# Mutating a nanobody against polyketide cyclase

Target, polyketide cyclase: MPVMQSRIIHLSVEKPWAEVYDFAANPGNMPRWAAGLAGGLEADGEDWIAKGGPLGEVRVNFAPHNEFGVIDHVVTLPDGLKVYNALRVTPNGSGTEVSFTLLRLEGMTDEDFEQDASAITADLEMLKSLLEAD

Starting nanobody (numbered sequentially, not by an antibody scheme): ELQLVESGGGLVQAGGSLTVSCAASGDIFGIVVMGWSRQAPGKERELVAEIFSNGITKYADTVKGRFTISRDNAKNTLYLQMNSLKPEDTAMYYCAALVYRYRLRDDHWGQGTQVTVSG

A model of the two together, with the target as the first chain:
């Protein structure tokens, strides 16, 4: 597996780190801001099942609670392929920096990669909006 | 944008055979499962068969042994070969694809093709 092209998608949230971590690290909240999970997440033991339709199973395992802002998760696709998603929150003065490391998967065109970057940006903007609306 | 277009439906006598097809076009990157569902009048849509990107297939018990799902990767076309058809197989048959991009689960459906089994 070669080293893939990468891009860190990030933004600042004007809310304290603990508040941002508690909200974003809770898998029950993720469908509210991550558009691709709008069908919901259902707990199954230590894992979560991404809902959305009858085909296959998309299984998600989240990093356990931690003090370092790690909200990383591993997605297991129906064919058994595992995808590592790096989602992090770190202090930024009185607020929080949220970052996602996007990797360019083999076979992605430039358009595919930019489309994914735009989708992640939109998800993080929704997260920001929900947190700052309080 | 991913598009799924079914064809090959029609009227067939009980005991007969029919193959339905689904052509996938557009944004086909990220398809990890394709499958067929069907909806009979007054019934809920039911999953009939699925084929994973690694070639593994699964079938509903009601069609196992009679239906075969396959995919031609060169043509991006999904097939359902239906043998020993029964009146209860009468339904609208829908092509479906599960797309996964970064952490998005995104399910796509075609418009359907009607299969009617008489007798």
């Amino acid at each position: 597996m070669p080293v893939m092209q990468s891009r860190i998608i990030h933004l600042s949230v004007e809310k304290p780190w603990a508040e941002v971590y508690d909200f974003a690290a809770n898998p029950g909240n993720m469908p509210r801001w991550a558009a691709g999970l709008a069908g919901g997440l259902e707990a199954d033991g230590e894992d979560w099942i991404a809902k959305g339709g009858p085909l296959g199973e998309v299984r998600v395992n989240f990093a356990p609670h931690n003090e370092f802002g790690v909200i990383d998760h591993v997605v297991t696709l129906p064919d058994g392929l595992k995808v590592y998603n790096a989602l992090r929150v770190t202090p930024n003065g009185s607020g929080t920096e949220v970052s996602f490391t996007l990797l360019r998967l083999e076979g992605m065109t430039d358009e595919d990669f930019e489309q994914d970057a735009s989708a992640i940006t939109a998800d993080l903007e929704m997260l920001k909006s929900l947190l700052e609306a309080d | 944008e991913l598009q799924l277009v079914e064809s090959g439906g029609g009227l067939v006598q009980a005991g007969g055979s029919l193959t339905v097809s689904c052509a996938a076009s557009g944004d086909i990157f990220g398809i990890v499962v394709m499958g067929w569902s069907r909806q009979a009048p007054g019934k809920e849509r039911e999953l009939v068969a699925e084929i994973f990107s690694n070639g593994i297939t699964k079938y509903a018990d009601t069609v196992k042994g009679r239906f075969t799902i396959s995919r031609d990767n060169a043509k991006n076309t999904l097939y359902l070969q239906m043998n020993s058809l029964k009146p209860e197989d009468t339904a609208m048959y829908y092509c479906a694809a599960l797309v996964y991009r970064y952490r998005l689960r995104d399910d796509h459906w075609g418009q359907g093709t009607q299969v009617t089994v008489s007798g």

All structures and binding effects here are computed predictions, not laboratory measurements.

1. Q: With p.Phe29Val/p.Ser53Lys/p.Ala97Tyr/p.Leu104Gln, is predicted binding tightened or loosened? A: Greatly loosened, by the look of it. In the starting design, Phe29 rests against target Gly107 and Met108, and Ser53 hydrogen-bonds to target Asp79, while Ala97 and Leu104 only graze the surface. The variant has no reliably modelled complex, so the cause is unclear. The starting design remains the template, the best so far and the basis for further mutations.

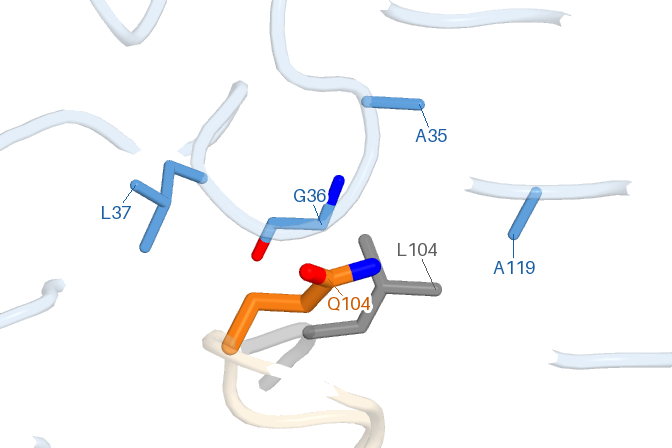
p.Leu104Gln near target Gly36 and Leu37, with the old side chain gray, the new one orange and target residues blue. Only one of the repeated predictions is pictured each time, with dashes for its possible hydrogen bonds; the text goes by what most predictions agree on, which may be fewer bonds.

2. Q: If built, would p.Asn54Asp/p.Tyr100Val/p.Arg101Ser/p.Tyr102Ser be expected to beat the template at binding? A: Most likely, yes. In the nanobody's CDR3 loop, Ser102 hydrogen-bonds through its backbone to target Asn85 and Asp116, and through its hydroxyl to Asp116. Val100 meets target Leu77 and Leu81, and Asp54 makes no lasting contact. Smaller side chains may let the loop settle closer, outweighing the loss of Arg101's salt bridge to target Asp116 and Tyr102's bond to target Asp123. All four mutations enter the template.

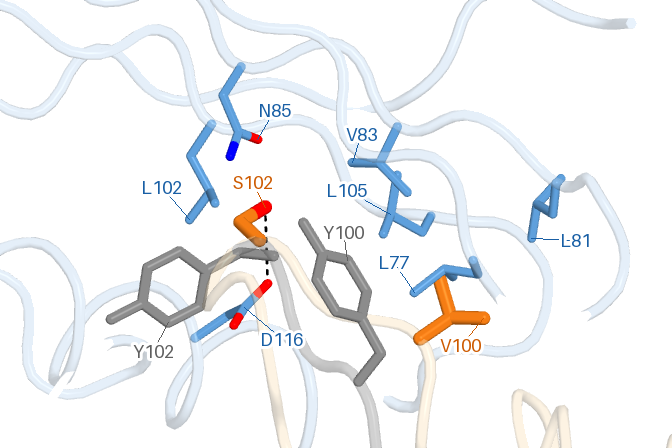
p.Tyr102Ser/p.Tyr100Val with target Leu77, Leu81, Asn85 and Asp116.

3. Q: Is p.Glu50Asp/p.Leu98Tyr/p.Arg103Gly/p.Arg105Leu expected to be affinity-enhancing or affinity-reducing? A: Expected to be strongly reducing. In the template, Glu50 and Arg105 hydrogen-bond to the target backbone at Gly56 and Leu55 respectively, Leu98 makes nonpolar contacts, and Arg103 pairs with target Asp116. Shorter side chains may not reach those polar partners, though no dependable complex emerges to show it.

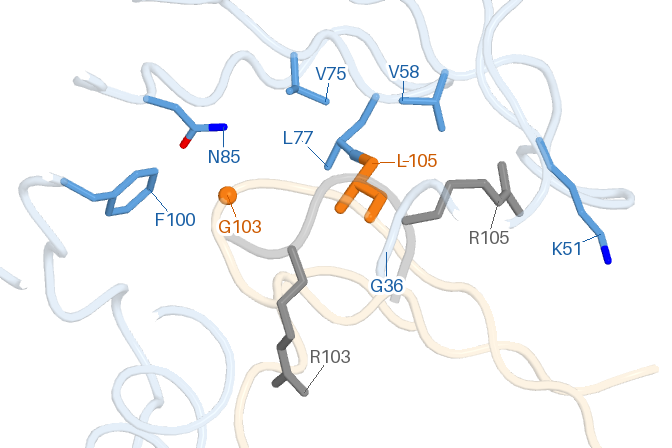
p.Arg105Leu/p.Arg103Gly with target Lys51, Val58 and Asn85.

4. Q: With p.Val33Ile/p.Ser101Gly/p.Arg105Ile/p.Asp107Asn, does modelled binding tighten or loosen? A: It appears to loosen sharply. The variant cannot be placed with confidence. The template's Arg105 lies along target Ala50, Gly53 and Val58 while bonding to the target backbone. Isoleucine cannot supply that bond, which is one plausible cause.

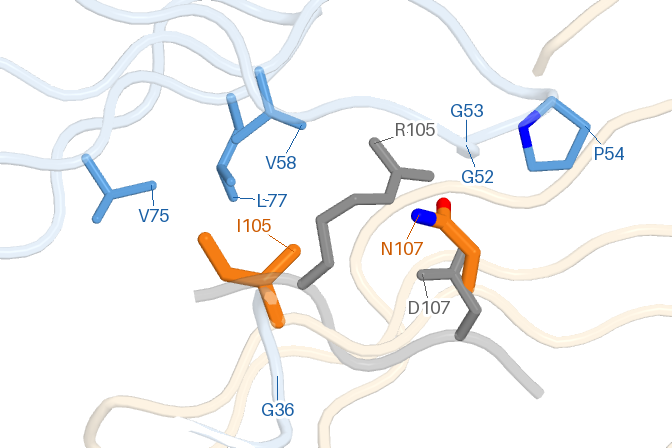
p.Arg105Ile/p.Asp107Asn with target Gly53, Pro54 and Val58.

5. Q: Would p.Gly35Met/p.Arg105Tyr/p.Asp107Ser be predicted to outbind the template? A: Probably not; it would fall far short. No trustworthy complex is found. Nanobody Gly35 and Asp107 only brush the target, so suspicion falls on losing Arg105, although methionine could also crowd the space at position 35.

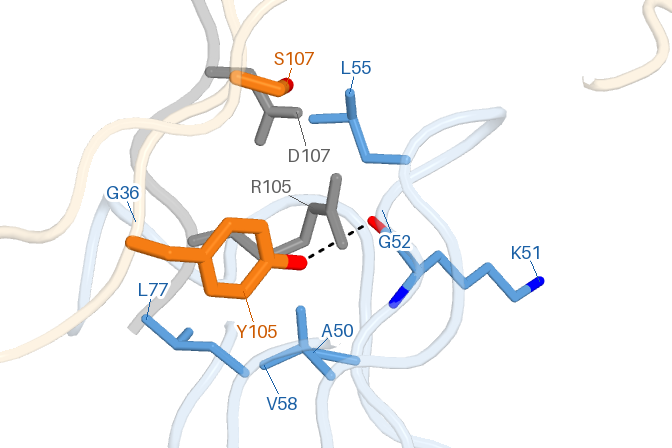
p.Arg105Tyr/p.Asp107Ser with target Ala50, Leu55 and Val58.

6. Q: Is p.Asp27Asn/p.Ser53Pro/p.Ser102Asn/p.Asp107Asn expected to enhance or reduce affinity? A: Expected to reduce it greatly. The variant's placement is uncertain. Asparagine may not fit where Ser102 bonds to target Asn85 and Asp116, and proline may distort CDR2 beside target Asp79.

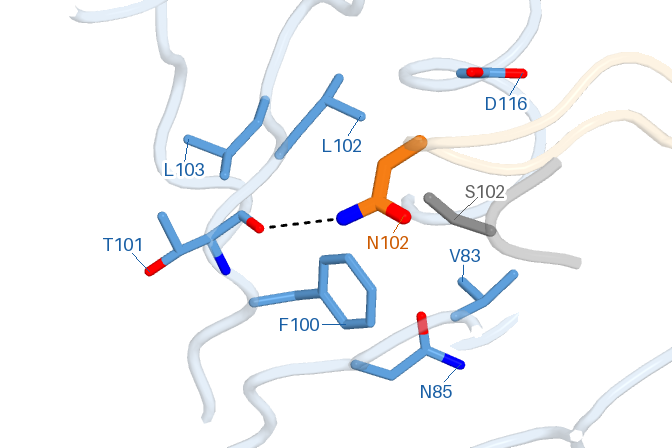
p.Ser102Asn with target Asn85, Phe100 and Asp116.

7. Q: With p.Val32Tyr/p.Val100Pro/p.Leu104Tyr/p.Arg105Tyr, is computed binding tighter or looser? A: Much looser, it seems. The nanobody shifts, with Tyr32 hydrogen-bonding to target Asp79 and Tyr104 to target His73. However, Pro100 loses valine's hold on target Leu77 and Leu81, and Tyr105 trades arginine's contacts for one with target Leu77. The new aromatic contacts apparently cannot compensate.

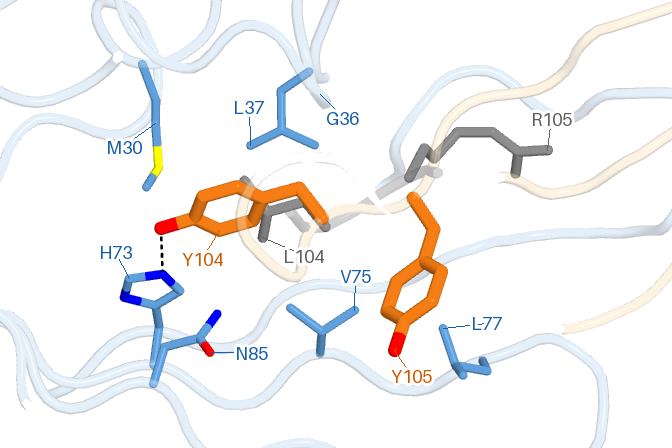
p.Leu104Tyr/p.Arg105Tyr with target Leu37, His73 and Leu77.

8. Q: If built, would p.Val33Ile/p.Met34Ile/p.Leu98Trp be expected to bind better than the template? A: Probably not; it would trail badly. The template's Val33 and Leu98 both sit against target Leu55, and Leu98 also meets target Val58 and Pro78. Extra bulk may overfill this nonpolar patch, but there is no credible complex to inspect.

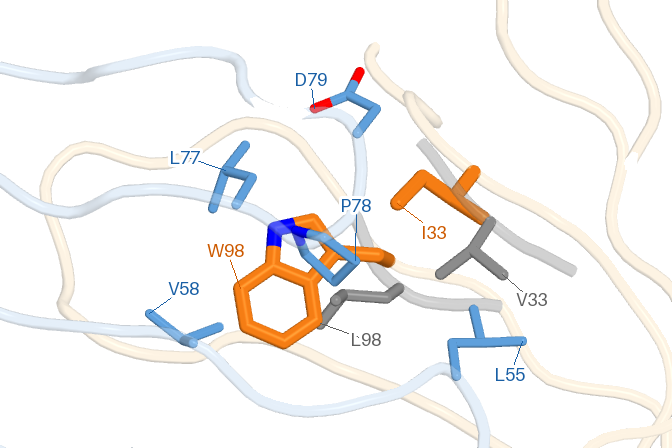
p.Leu98Trp/p.Val33Ile with target Leu55, Val58 and Pro78.

9. Q: Is p.Asp27Asn/p.Val32Thr/p.Leu104Ile expected to be affinity-enhancing or affinity-reducing? A: Expected to be enhancing. Asn27 still touches target Asp112 but no longer holds a negative charge beside it and target Glu111. Thr32, shaped like valine, adds a hydrogen bond to target Asp79. Ile104 keeps target Leu37 and Val75 and exchanges target Val60 for His73. Less repulsion and the added bond plausibly help, though neither is tested alone. All three mutations are carried forward.

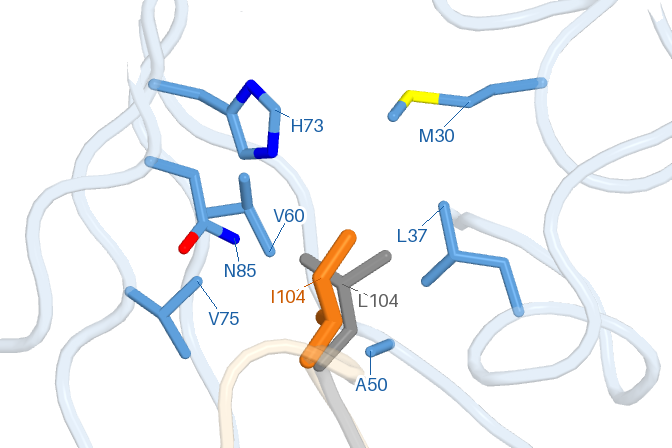
p.Leu104Ile with target Leu37, Val60, His73 and Val75.

10. Q: With p.Val33Leu/p.Ala97Arg/p.Ser102Tyr/p.Arg105Phe, is predicted binding tightened or loosened? A: Severely loosened, by the look of it. No convincing arrangement is found. Phenylalanine cannot reproduce Arg105's bonds to the backbone of target Gly53 and Leu55, and replacing Ser102 may disturb a second anchor at the same time.

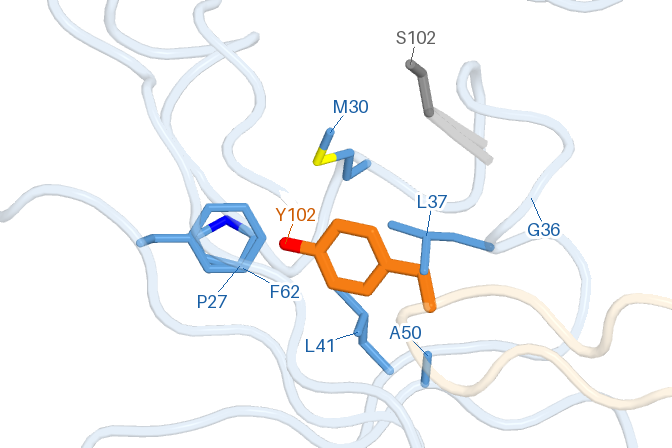
p.Ser102Tyr, with the variant overlaid on the earlier design's pose and target Met30, Leu37 and Phe62 drawn.

11. Q: Would p.Gly35Asp/p.Ser102Ile/p.Arg103Lys/p.Asp107Lys beat the template in predicted binding? A: Probably not; it would fall far behind. Isoleucine lacks the hydroxyl that Ser102 offers target Asp116, and Asp35 would bring a charge near the target's nonpolar Leu55. Without a reliable complex, both explanations are tentative.

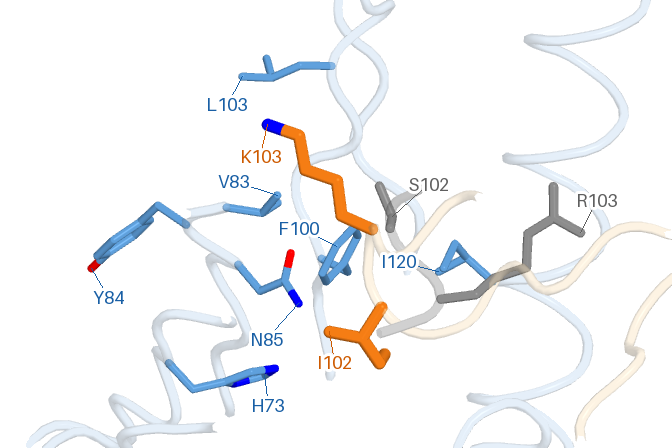
p.Ser102Ile/p.Arg103Lys with target Asn85, Phe100 and Ile120.

12. Q: Is p.Thr32Val/p.Ser101Arg/p.Ser102Tyr/p.Arg103Lys expected to raise or lower affinity? A: Expected to lower it substantially. Arg101 gains a salt bridge to target Asp116 as position 103 loses one. Tyr102 touches target Phe100 and Ile120 but lacks serine's hydrogen bonds, and Val32 drops the bond to target Asp79. Packing seems a poor substitute for those bonds.

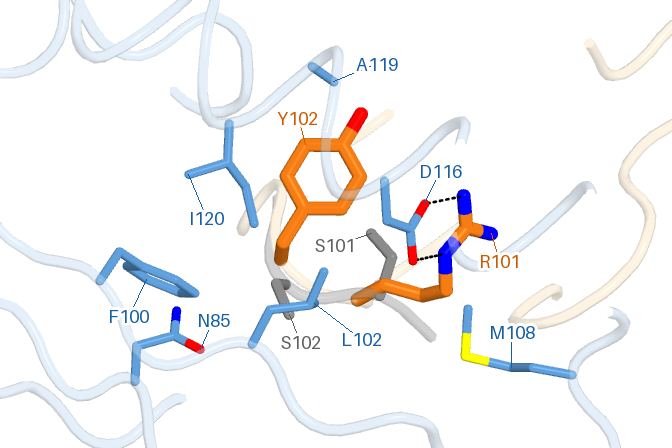
p.Ser102Tyr/p.Ser101Arg with target Phe100, Asp116 and Ile120.

13. Q: With p.Phe52Asn/p.Ser101Arg/p.Arg103Gly/p.Arg105Pro, does modelled binding tighten or loosen? A: Apparently it loosens a great deal. The salt bridge to target Asp116 again moves to Arg101. Asn52 gives up packing against target Gly56 and Pro78, while Pro105 touches target Val75 and Leu77 instead of bonding to target Gly53 and Leu55. A poorer grip on this glycine-rich target loop may be responsible.

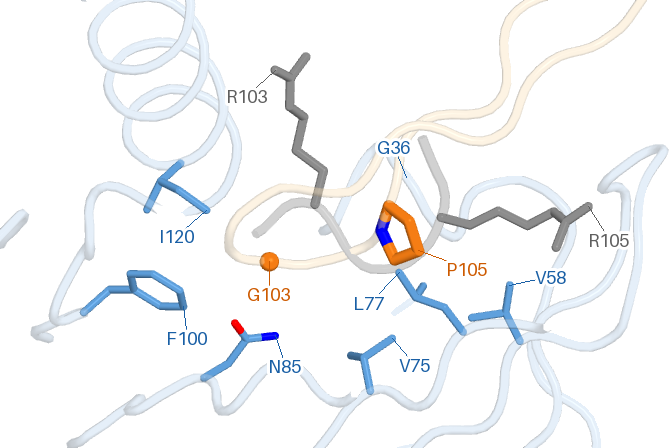
p.Arg105Pro/p.Arg103Gly with target Val75, Leu77 and Asn85.

14. Q: If built, would p.Ile28Thr/p.Phe52Thr/p.Arg103Gln/p.Asp106Ile be expected to beat the template at binding? A: Most likely, yes. Ile106 reaches target Gly36, whereas aspartate had no stable partner. Thr52 lies against target Pro78 and Asp79, and the unchanged Thr32 gains a bond to that aspartate's backbone. Gln103 stays on target Ala119 without the salt bridge to target Asp116, suggesting that the bridge is dispensable. Thr28 makes no lasting contact. All four mutations join the template, with their separate contributions unresolved.

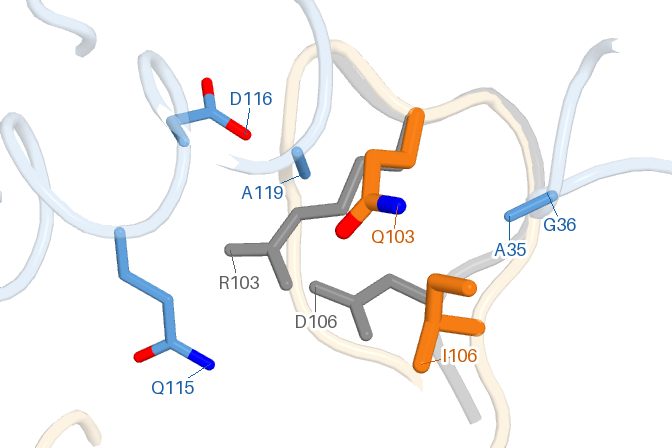
p.Arg103Gln/p.Asp106Ile with target Gly36, Asp116 and Ala119.

15. Q: Is p.Thr32Val/p.Ser102Tyr/p.Ile104Leu expected to be affinity-enhancing or affinity-reducing? A: Expected to be strongly reducing. Val32 loses both bonds to target Asp79, and Leu104 loses target His73 and Val75. Tyr102 bonds to target Asp123 instead of Asn85 and Asp116. That bond apparently cannot repay losses at three sites.

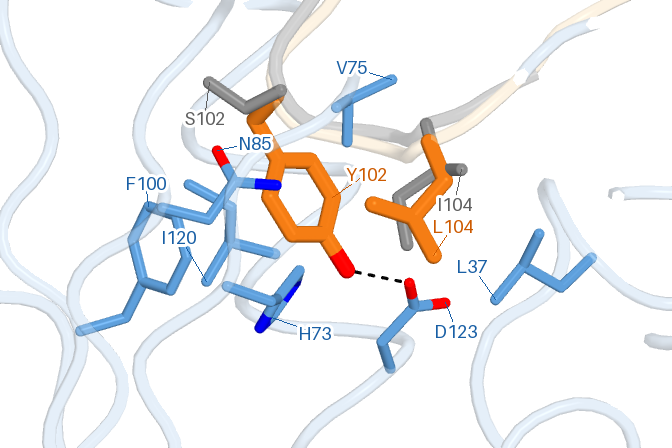
p.Ser102Tyr/p.Ile104Leu with target Leu37, Asn85 and Asp123.

16. Q: With p.Thr32Tyr/p.Val100Leu/p.Ser102Met, is computed binding tighter or looser? A: Far looser, it seems. Yet Met102 keeps its backbone bonds to target Asn85 and Asp116 and packs widely, and Tyr32 retains one bond to target Asp79. Leu100 leaves target Leu77 and Leu81 for target Leu105. These contacts do not readily explain so large a drop.

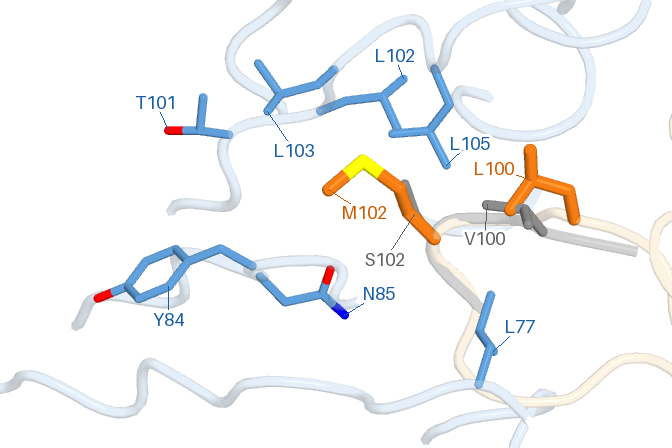
p.Ser102Met/p.Val100Leu with target Leu77, Asn85 and Leu105.

17. Q: Would p.Leu98Val/p.Val100Leu/p.Ser101Arg/p.Asp107Thr be predicted to outbind the template? A: Probably not; it would fall far short. The template's Leu98 and Val100 cover target Pro78, Leu77 and Leu81. Resizing both while enlarging Ser101 may unseat CDR3, though the modelled complex is too uncertain to tell.

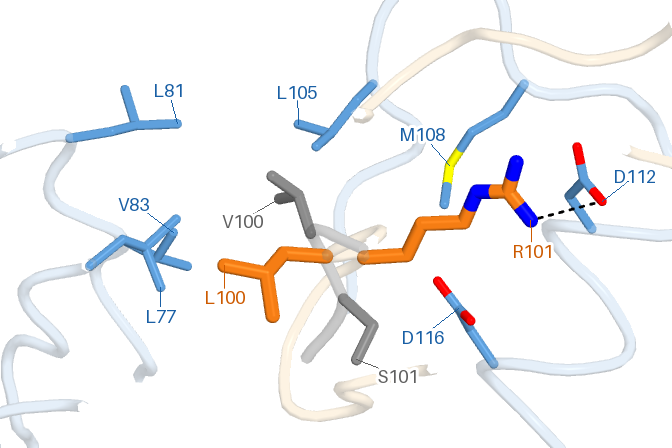
p.Val100Leu/p.Ser101Arg with target Leu77, Leu81 and Asp116.

The best design is variant 14, which accumulates the mutations of variants 2, 9 and 14 and is predicted to bind far better than the start: ELQLVESGGGLVQAGGSLTVSCAASGNTFGITVMGWSRQAPGKERELVAEITSDGITKYADTVKGRFTISRDNAKNTLYLQMNSLKPEDTAMYYCAALVVSSQIRIDHWGQGTQVTVSG

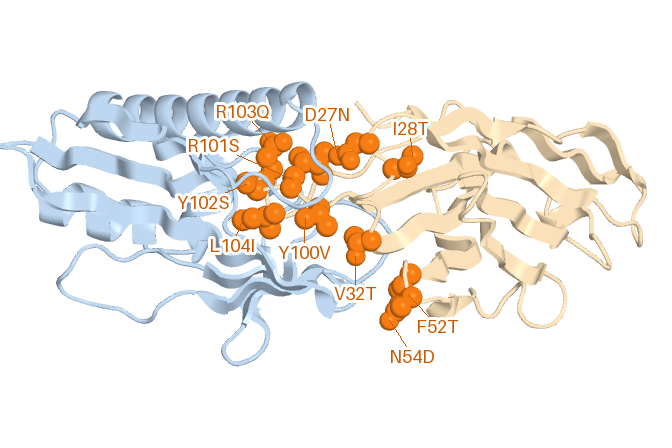
The final complex, with the target pale blue, the nanobody pale orange and side chains that differ from the start as orange spheres.

What does this target want from a binder? Because mutations always come in groups, each preference is an inference. The predictions favor two CDR3 anchors: a small Ser102 that bonds to target Asn85 and Asp116, and a long Arg105 that bonds to the backbone of target Gly53 and Leu55. Around them they favor medium-sized aliphatic residues: Val33 and Leu98 at target Pro78, Val100 at target Leu77 and Leu81, Ile104 at target Leu37, His73 and Val75, and Ile106 at target Gly36.

Near the target's acidic residues, the predictions favor neutral polar partners: Thr32, Thr52 and Ser53 around target Asp79, Asn27 beside target Asp112, and Ser101 and Gln103 near target Asp116. Glu50 keeps its bond to the backbone of target Gly56.

The predictions argue against replacing Ser102 or Arg105, restoring Arg101, resizing the nanobody's residues 33, 98 or 100, or putting a negative charge near target Glu111 and Asp112. Nanobody Asp107 also deserves caution: it scarcely meets the target, yet every variant changing it lacks a reliable complex. Overall, predicted binding seems to depend more on close fit and well-placed hydrogen bonds than on added bulk or salt bridges.